# Fitting a nanobody to an acidic patch on a Leucobacter regulator

A leucine set among acidic side chains is the most distinctive residue of this site, which lies on a helix-turn-helix transcriptional regulator from Leucobacter. The binder is a 123-residue nanobody. Nothing here is measured: both the structures and the effects of the swaps are computed predictions.

Target sequence: MTKTKSVAAIEIGRRIREARQKLGISREDLSELSEMETTSIGRIERGESSPAVQSIVRLAFALETDPGQFISGITPDAYAPPSHQLKVRDLIRQRREQFGNGG

Starting nanobody: QVQLVESGGGLVQAGGSLRLSCAASGSKRVFRIMGWYRQAPGKERELVAAITLGGRTNYADSVKGRFTISRDNAKNTVYLQMNSLKPEDTAVYYCNFERPGLRFSASSPDTYWGKGTPVTVSS

Predicted complex (target, then binder):
């Protein structure tokens, strides 16, 4: 059922995992601190599910960090389907090349 | 059935150092706050140092710059490095661990105390 998620889900999960590993605690420890299921934390860390805002807040509080750091710099195109994401990035690059030369 | 076991206390000359350790035994648990308290004869128990899960620290004014608290979350162990010891530091030192409360449930946090380890600093 679950397959590779958006670029956004992968990056958010990576940041959460790094914050947890920096504290030296297990997913089971984080489950107790956040009052979230260990399996849900695992899927989030692997980018296999997109956490709801409440989940991001619970995890950040449990990890003693700012919840904004998990989403900082993520843009809407990070949630687009893979083929759509490629098209948007290509169009932005083409626009910069076209308008950058025109100054 | 969490039991806290202190070690590292003893007799030391003024100016010396000691390193206290306290480990939780029994069921594996995560603790949000770990700390050290001390009680000298005839005095009230006082906070010496505390450290959060993320490493934020709080020290009594009398030990700032001389004592350092640290923790190992994987081992559920807290340490107190005591340098430049003075006779005034003579006391029984107790570790104290606090579990997280269930913030989204109506549960209060549990706290645990060690039995204490005596530290004597001689002139």
């Amino acid at each position: 059922m679950t397959k590779t998620k958006s670029v956004a889900a992968i990056e958010i999960g990576r940041r959460i995992r790094e914050a947890r590993q920096k504290l030296g605690i297990s997913r089971e420890d984080l489950s107790e601190l956040s009052e979230m299921e260990t399996t849900s934390i695992g899927r989030i860390e692997r980018g296999e599910s997109s956490p709801a805002v409440q989940s991001i807040v619970r995890l950040a509080f449990a990890l003693e960090t700012d919840p904004g750091q998990f989403i900082s710099g993520i843009t809407p195109d990070a949630y687009a389907p893979p083929s759509h994401q490629l098209k948007v990035r290509d169009l932005i690059r083409q626009r910069r090349e076209q308008f950058g030369n025109g100054g | 059935q969490v039991q806290l076991v202190e070690s590292g206390g003893g007799l030391v000359q003024a100016g010396g150092s000691l390193r206290l350790s306290c480990a939780a035994s029994g069921s594996k648990r995560v603790f949000r706050i770990m700390g050290w308290y001390r009680q000298a004869p005839g005095k009230e128990r006082e906070l010496v140092a505390a450290i959060t899960l993320g490493g934020r620290t709080n020290y009594a004014d009398s030990v700032k710059g001389r004592f350092t608290i640290s923790r190992d979350n994987a081992k559920n162990t807290v340490y107190l490095q005591m340098n430049s010891l003075k006779p005034e530091d003579t006391a029984v030192y107790y570790c104290n661990f606090e579990r997280p409360g269930l913030r989204f449930s109506a549960s209060s946090p549990d706290t645990y105390w060690g039995k204490g380890t005596p530290v004597t600093v001689s002139s």

Numbering runs sequentially along each chain, without an antibody scheme. Target residues are always labelled as such, and all others belong to the binder.

That leucine is target Leu33, which shares a helix with target Asp29 and Glu32, while target Glu35 and Glu64 lie in loops. At the start, binder Val30, Leu53 and Pro100, one from each CDR, gather around the leucine. Arg32 forms a salt bridge with target Glu64, and Arg99 forms another with target Glu32.

## CDR3 and CDR1 along the acidic edge

Phe104Leu, in CDR3, likely leaves complex formation about where it was. The phenylalanine ring rests against target Arg58, whereas leucine finds no lasting partner, which suggests that this contact contributes little. The starting design remains the running best.

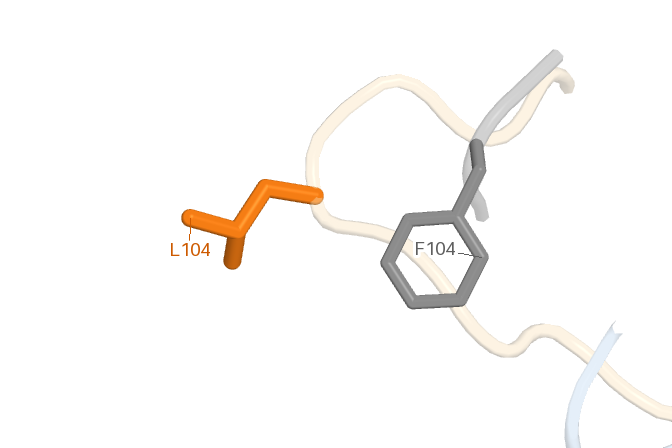
Phe104Leu, with the old binder laid onto the new pose and no target residue near enough to draw; close-ups show old side chains in gray, new ones in orange and target residues in blue. Throughout, dashed lines are the polar contacts of just the one model drawn; only those that persist from model to model count as bonds in the text.

Arg29Ser in CDR1 with Ser105Thr in CDR3 likely makes a looser binder than the running best. Arg29 only grazes target Glu32, as Ser105 does target Glu35, and the variant cannot be placed reliably on the target. Removing a positive charge near an acidic surface may matter, but the two swaps cannot be judged separately.

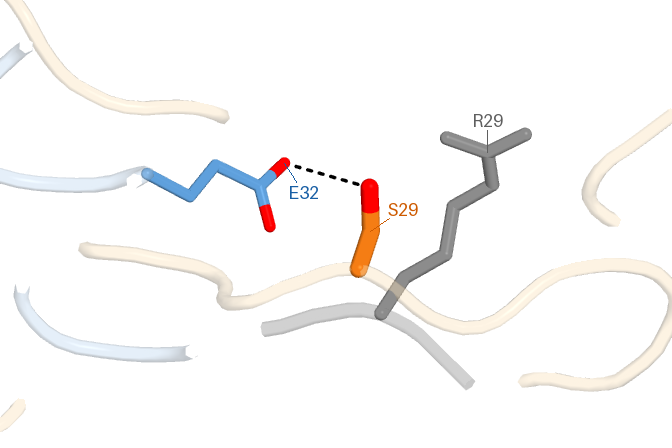
Arg29Ser, shown with target Glu32.

Compared with the running best, the binder carrying Lys28Arg in CDR1 shows a predicted gain in affinity. The lysine has no stable partner, while arginine forms a salt bridge with target Asp29. Both are positive, so the advantage probably comes from arginine's reach and its flat guanidinium group, which pairs well with a carboxylate.

Backbone hydrogen bonds also appear from Val30 to target Glu32 and from Ala74 to target Gly24, while the one from Leu53 to target Glu64 goes. Arg28 is carried forward.

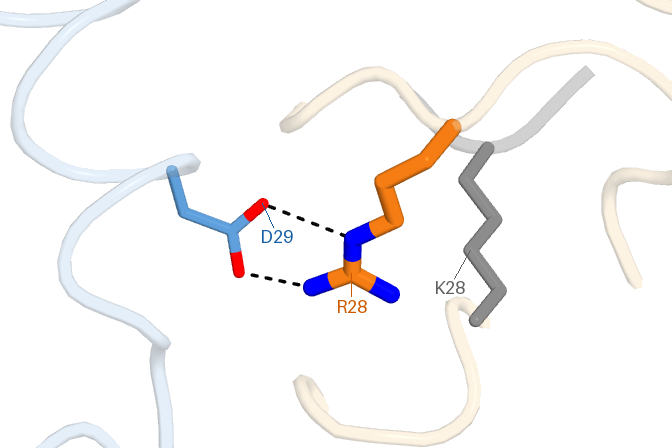
Lys28Arg, shown with target Asp29.

Arg28His with Gly101Arg in CDR3 likely disfavors complex formation. Histidine, shorter and mostly neutral, loses the bridge to target Asp29. Gly101 lies at the fringe of target Glu35, but the arginine replacing it engages nothing consistently. The backbone hydrogen bond changes that came with Arg28 also reverse. The lost bridge is a plausible cause, and neither swap is kept.

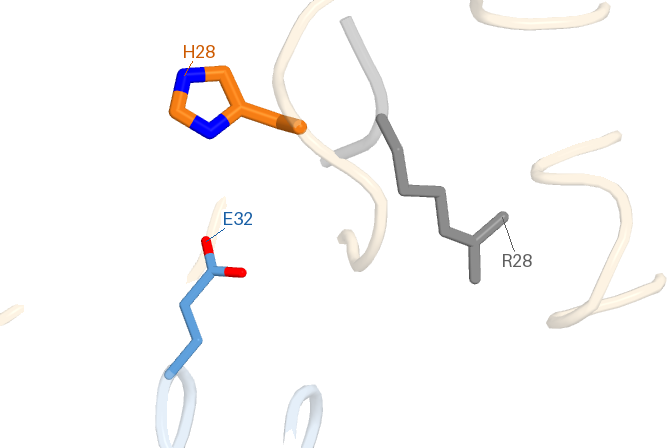
Arg28His with target Glu32, the old binder superimposed on the new pose.

## CDR2 and the loop around target Glu64

Thr52Arg with Leu53Val, both in CDR2, likely makes a tighter binder than the running best. Thr52 by now only skims target Glu64, whereas arginine lies against it and forms a salt bridge. At position 53, leucine's contact with target Leu23 gives way to valine's with target Leu33 and Glu64.

Pro100 settles back onto target Leu33, while Arg32 gives up its bridge to target Glu64 and the backbone bonds from Val30 and Ala74 disappear. A long cation beside a compact hydrophobe seems to suit this mixed surface, though neither swap can take the credit alone. Both join the running best.

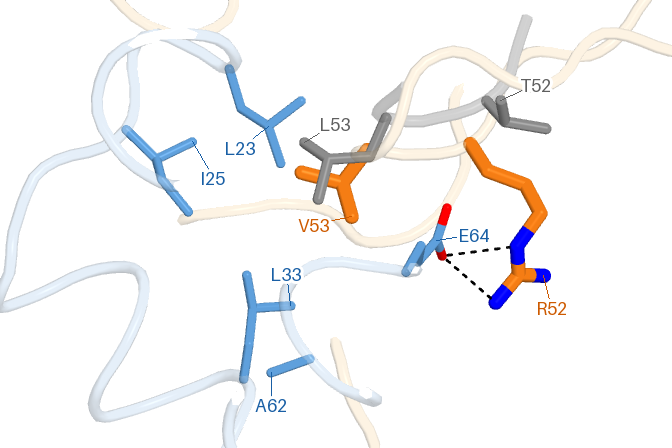
Thr52Arg and Leu53Val, shown with target Leu23, Ile25, Leu33, Ala62 and Glu64.

## The loops surrounding target Leu33

Against the running best, the variant carrying Arg29Gln in CDR1 and Pro100Ile in CDR3 shows a large predicted loss of affinity. Pro100 sits against target Glu32 and Leu33, and Arg29 brushes the same glutamate. Neither replacement holds a contact. Further along CDR3, Leu102 takes over from Arg103 against target Phe61, and Phe104 stops leaning on target Glu35, hinting at a rearranged loop.

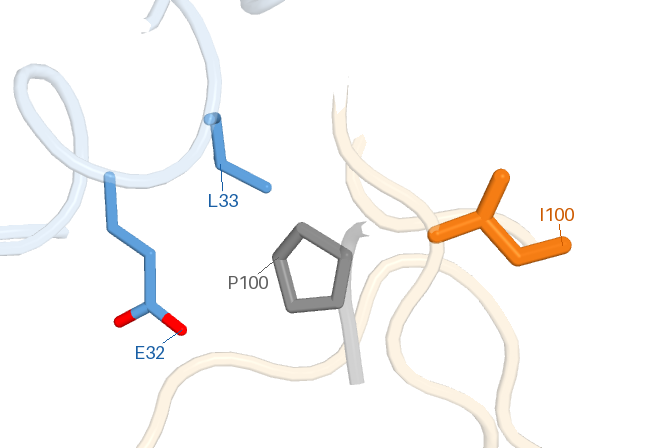
Pro100Ile, shown with target Glu32 and Leu33.

Pro100Arg alone likely disfavors complex formation. The packing against target Glu32 and Leu33 again vanishes, and Arg103 and Phe104 lose their backbone hydrogen bonds to target Glu35. Since neither a hydrophobic nor a positive replacement keeps proline's contacts, its ring probably both fits the helix surface and holds CDR3 in shape. Pro100 stays.

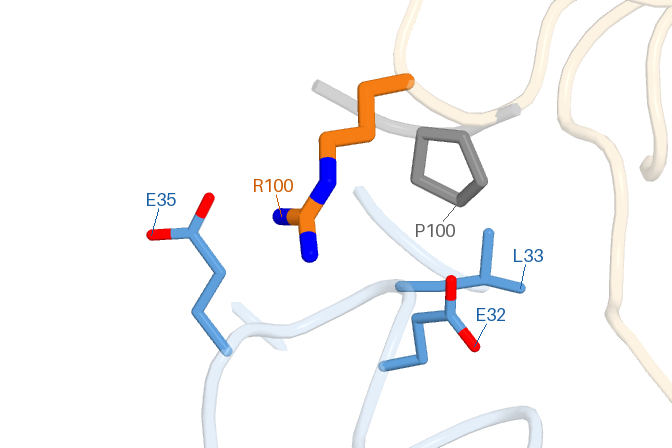
Pro100Arg, shown with target Glu32, Leu33 and Glu35.

Val53Met in CDR2 with Leu102Arg in CDR3 likely gives a looser binder than the running best. Methionine touches target Leu33 and Glu64 as valine does, and arginine lies against target Glu35 as leucine does, without forming a salt bridge. Arg32 even recovers its bridge to target Glu64. The contacts do not explain the decline, and both swaps are dropped.

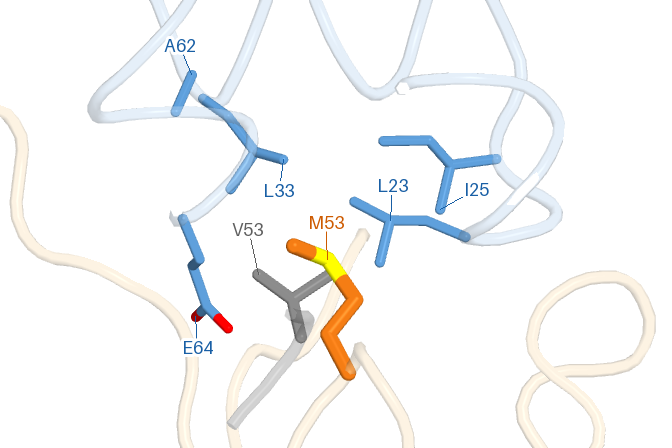
Val53Met, shown with target Leu23, Ile25, Leu33, Ala62 and Glu64.

## Arginines facing the target's carboxylates

Relative to the running best, the binder carrying Arg28Tyr shows a steep fall in predicted affinity. Tyrosine is large but uncharged, and it puts no lasting contact in place of the bridge to target Asp29. CDR3 also loses contacts with target Glu35 and Phe61, so this CDR1 arginine may help position the whole nanobody.

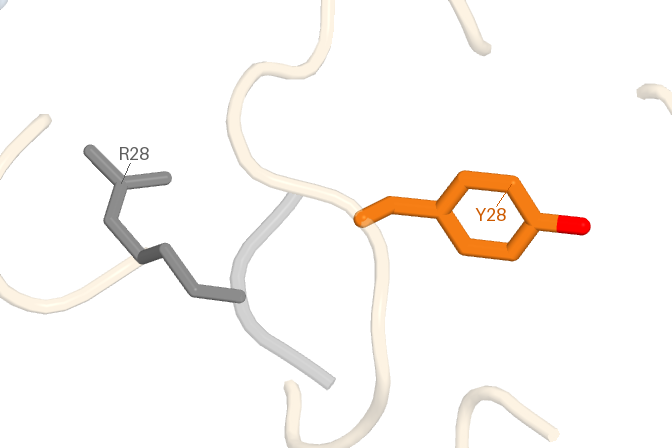
Arg28Tyr, with the old binder laid onto the new pose and no target residue within drawing range.

Arg32Ile, in CDR1, likely disfavors complex formation strongly. At this stage Arg32 makes only glancing contact with target Leu33, Phe61 and Glu64. Isoleucine retains just the last, and Arg103 comes off target Phe61. Such light contacts hardly account for so large an effect; perhaps the arginine supplies useful charge or supports the neighboring loops. It stays in place.

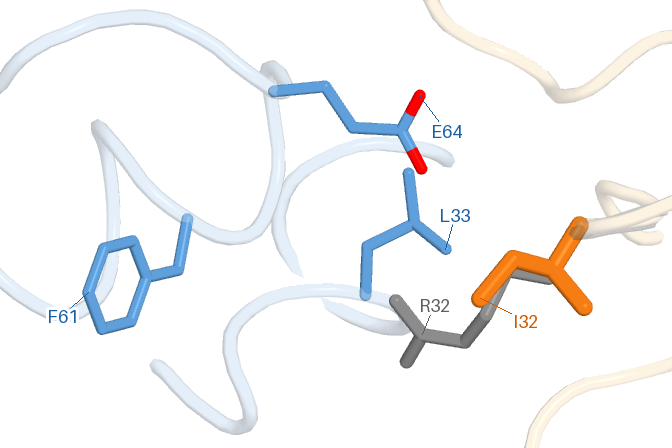
Arg32Ile, shown with target Leu33, Phe61 and Glu64.

Arg99Leu, in CDR3, likely makes the nanobody a tighter binder than the running best. It trades a salt bridge with target Glu32 for a faint touch. Arg103 moves off target Phe61 to lie against target Glu35, close to the like charge of target Arg58. Leu102 loses its packing against that glutamate, and Phe104 its backbone bond to it.

These contacts offer no clear reason for the gain. One possibility is that the old bridge scarcely repaid the cost of stripping water from its charges. Leu99 is carried forward.

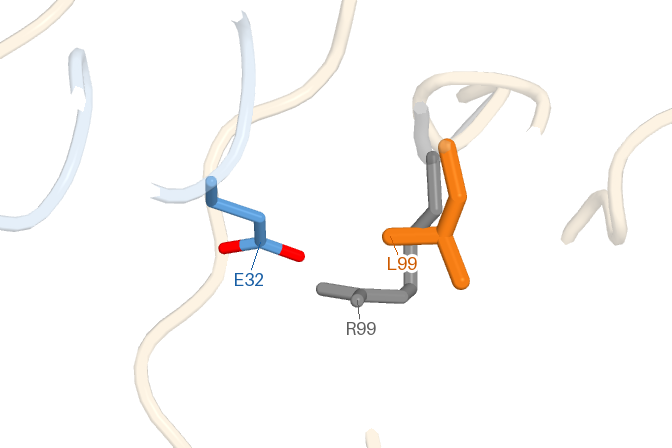
Arg99Leu, shown with target Glu32.

Compared with this running best, the variant carrying Arg32Val and Arg103Phe shows a large loss of modelled affinity. Beforehand, Arg32 lightly touches target Leu33 and Glu64, and Arg103 holds target Glu35 through packing and a backbone hydrogen bond. Afterward, no dependable bound arrangement emerges. Any relief of repulsion from target Arg58 is apparently outweighed, but given the Arg32Ile result, the swap at 103 need not be responsible.

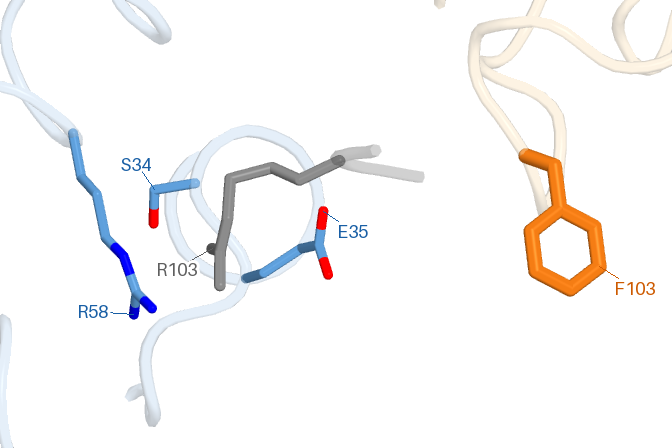
Arg103Phe with target Ser34, Glu35 and Arg58, the variant laid onto the earlier design's pose.

## The CDR2 side of the interface

Val53Tyr likely works heavily against complex formation. Valine nestles against target Leu33 and Glu64, while the tyrosine variant has no convincing placement on the target. The aromatic ring may simply be too bulky here, a reading consistent with the leucine and methionine comparisons, although each of those involves a second swap. Val53 is retained.

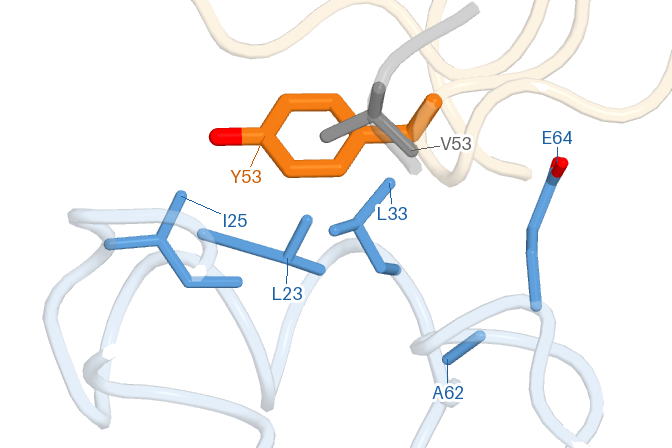
Val53Tyr, shown with target Leu23, Ile25, Leu33, Ala62 and Glu64.

Arg56Ile, also in CDR2, likely leaves the binder neither tighter nor looser than the running best. Neither side chain engages the target consistently, though Arg103 is no longer close to target Arg58. Even against an acidic site, then, some positive charges appear dispensable. The running best is unchanged.

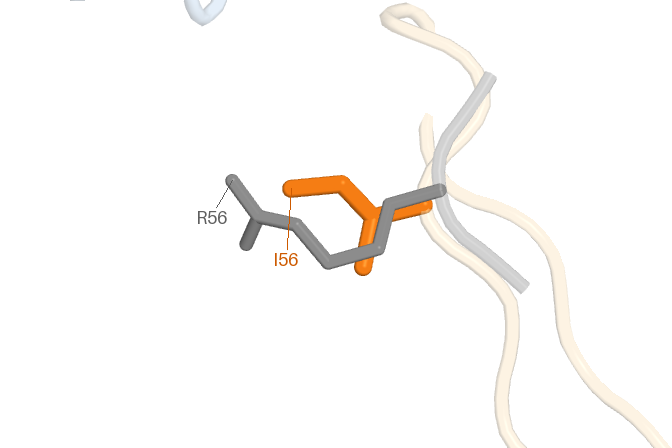
Arg56Ile, with no target residue near enough to draw.

## CDR3 and CDR1 from target Asp29 to Glu35

Next to the running best, the binder carrying Leu102Gly shows essentially no change in predicted affinity. Both residues only graze target Glu35, and Arg103 stops packing against it. The leucine side chain seems to add little at this point in CDR3, but the swap is not adopted.

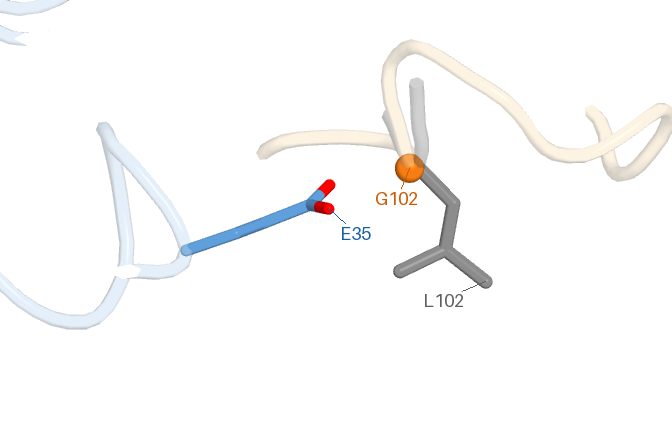
Leu102Gly, shown with target Glu35.

Arg28Ser likely disfavors complex formation by a wide margin. Short, neutral serine scarcely reaches target Asp29, so the salt bridge is gone. Arg29 and Pro100 replace Val30 against target Glu32, and Leu102 replaces Arg103 in packing against target Glu35, apparently without compensating. Together with lysine, histidine and tyrosine, this suggests that position 28 needs both arginine's charge and its shape.

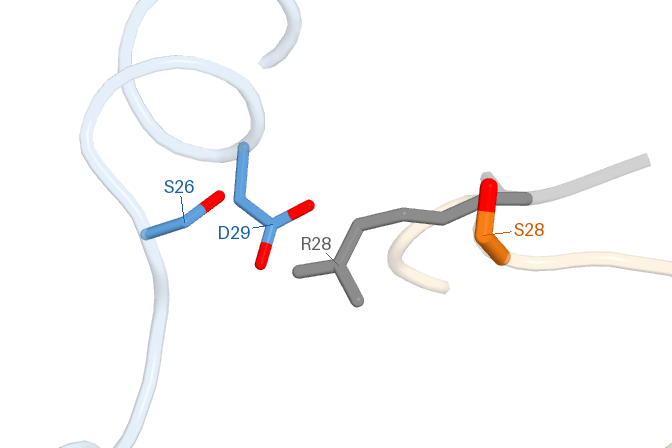
Arg28Ser, shown with target Ser26 and Asp29.

Ser107Asp, in CDR3, likely makes the binder no tighter or looser than the running best. Neither residue has a lasting contact with the target, which probably explains why an added negative charge is tolerated. Ser107 remains.

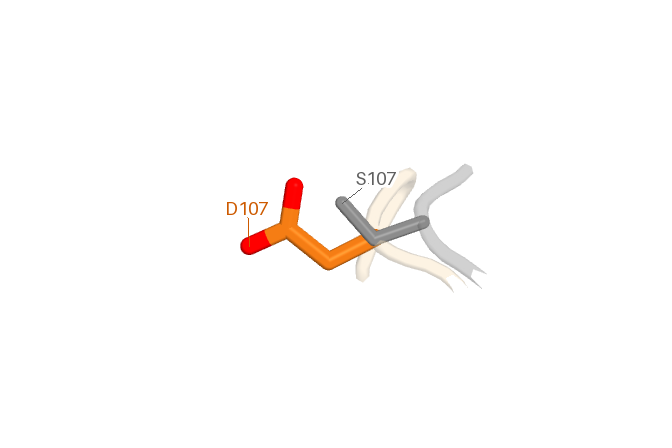
Ser107Asp, with no target residue within drawing range.

In comparison to the running best, the variant carrying Val30Ile in CDR1 and Leu102Gly shows about the same predicted affinity. Isoleucine covers target Asp29, Glu32 and Leu33 just as valine does, and position 102 stays at the margin of target Glu35. As Leu102Gly is neutral alone, position 30 appears to accept an extra carbon without profiting from it. Neither swap is kept.

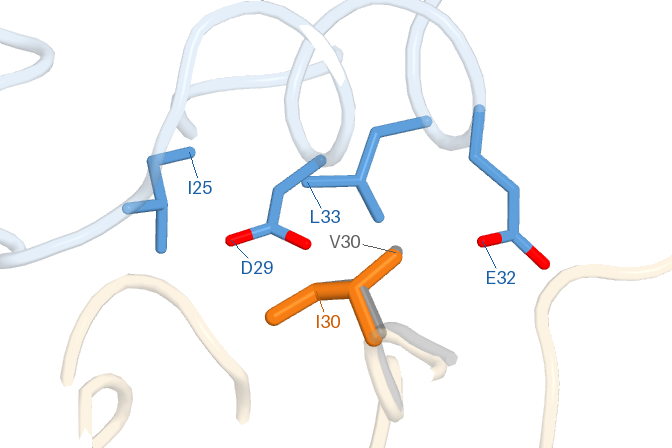
Val30Ile, shown with target Ile25, Asp29, Glu32 and Leu33.

## The whole interface

The best design overall carries Lys28Arg, Thr52Arg, Leu53Val and Arg99Leu. It is predicted to bind far better than the starting nanobody, with moderate confidence in the modelled interface.

Final sequence: QVQLVESGGGLVQAGGSLRLSCAASGSRRVFRIMGWYRQAPGKERELVAAIRVGGRTNYADSVKGRFTISRDNAKNTVYLQMNSLKPEDTAVYYCNFELPGLRFSASSPDTYWGKGTPVTVSS

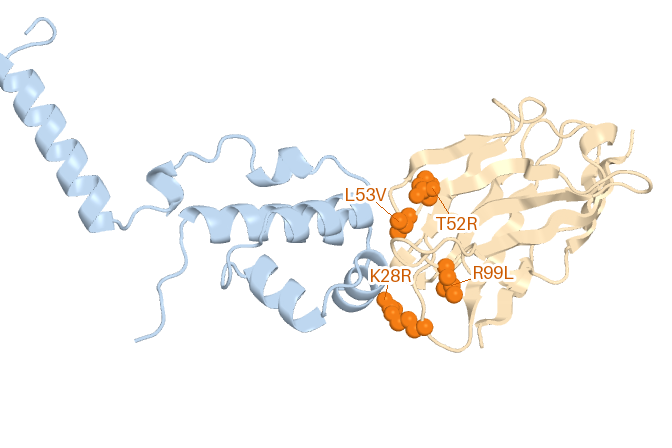
The final complex, with the target in pale blue, the binder in pale orange and the side chains from Lys28Arg, Thr52Arg, Leu53Val and Arg99Leu as orange spheres.

The predictions favor compact nonpolar side chains around target Leu33, supplied by Val30, Val53 and Pro100, flanked by arginines that reach the carboxylates. Arg28 on target Asp29 has the strongest support. Arg52 bridges to target Glu64, though its benefit is seen only together with Val53, and Arg29 bridges to target Glu32 in the final model. Hydrogen bonds involving backbone link Gly54 to target Glu64, Arg103 to target Glu35 and framework Asn73 to target Leu23.

The predictions argue against replacing Arg28 or Pro100, putting a bulky residue at 53, or exchanging Arg32 for a branched hydrophobe, however slight its contacts look. Positions 56, 102, 104 and 107 tolerate the single swaps tried, and position 99 does better with leucine than with a salt-bridging arginine. What this target appears to want is positive charge at particular positions around a small, closely fitted hydrophobic center.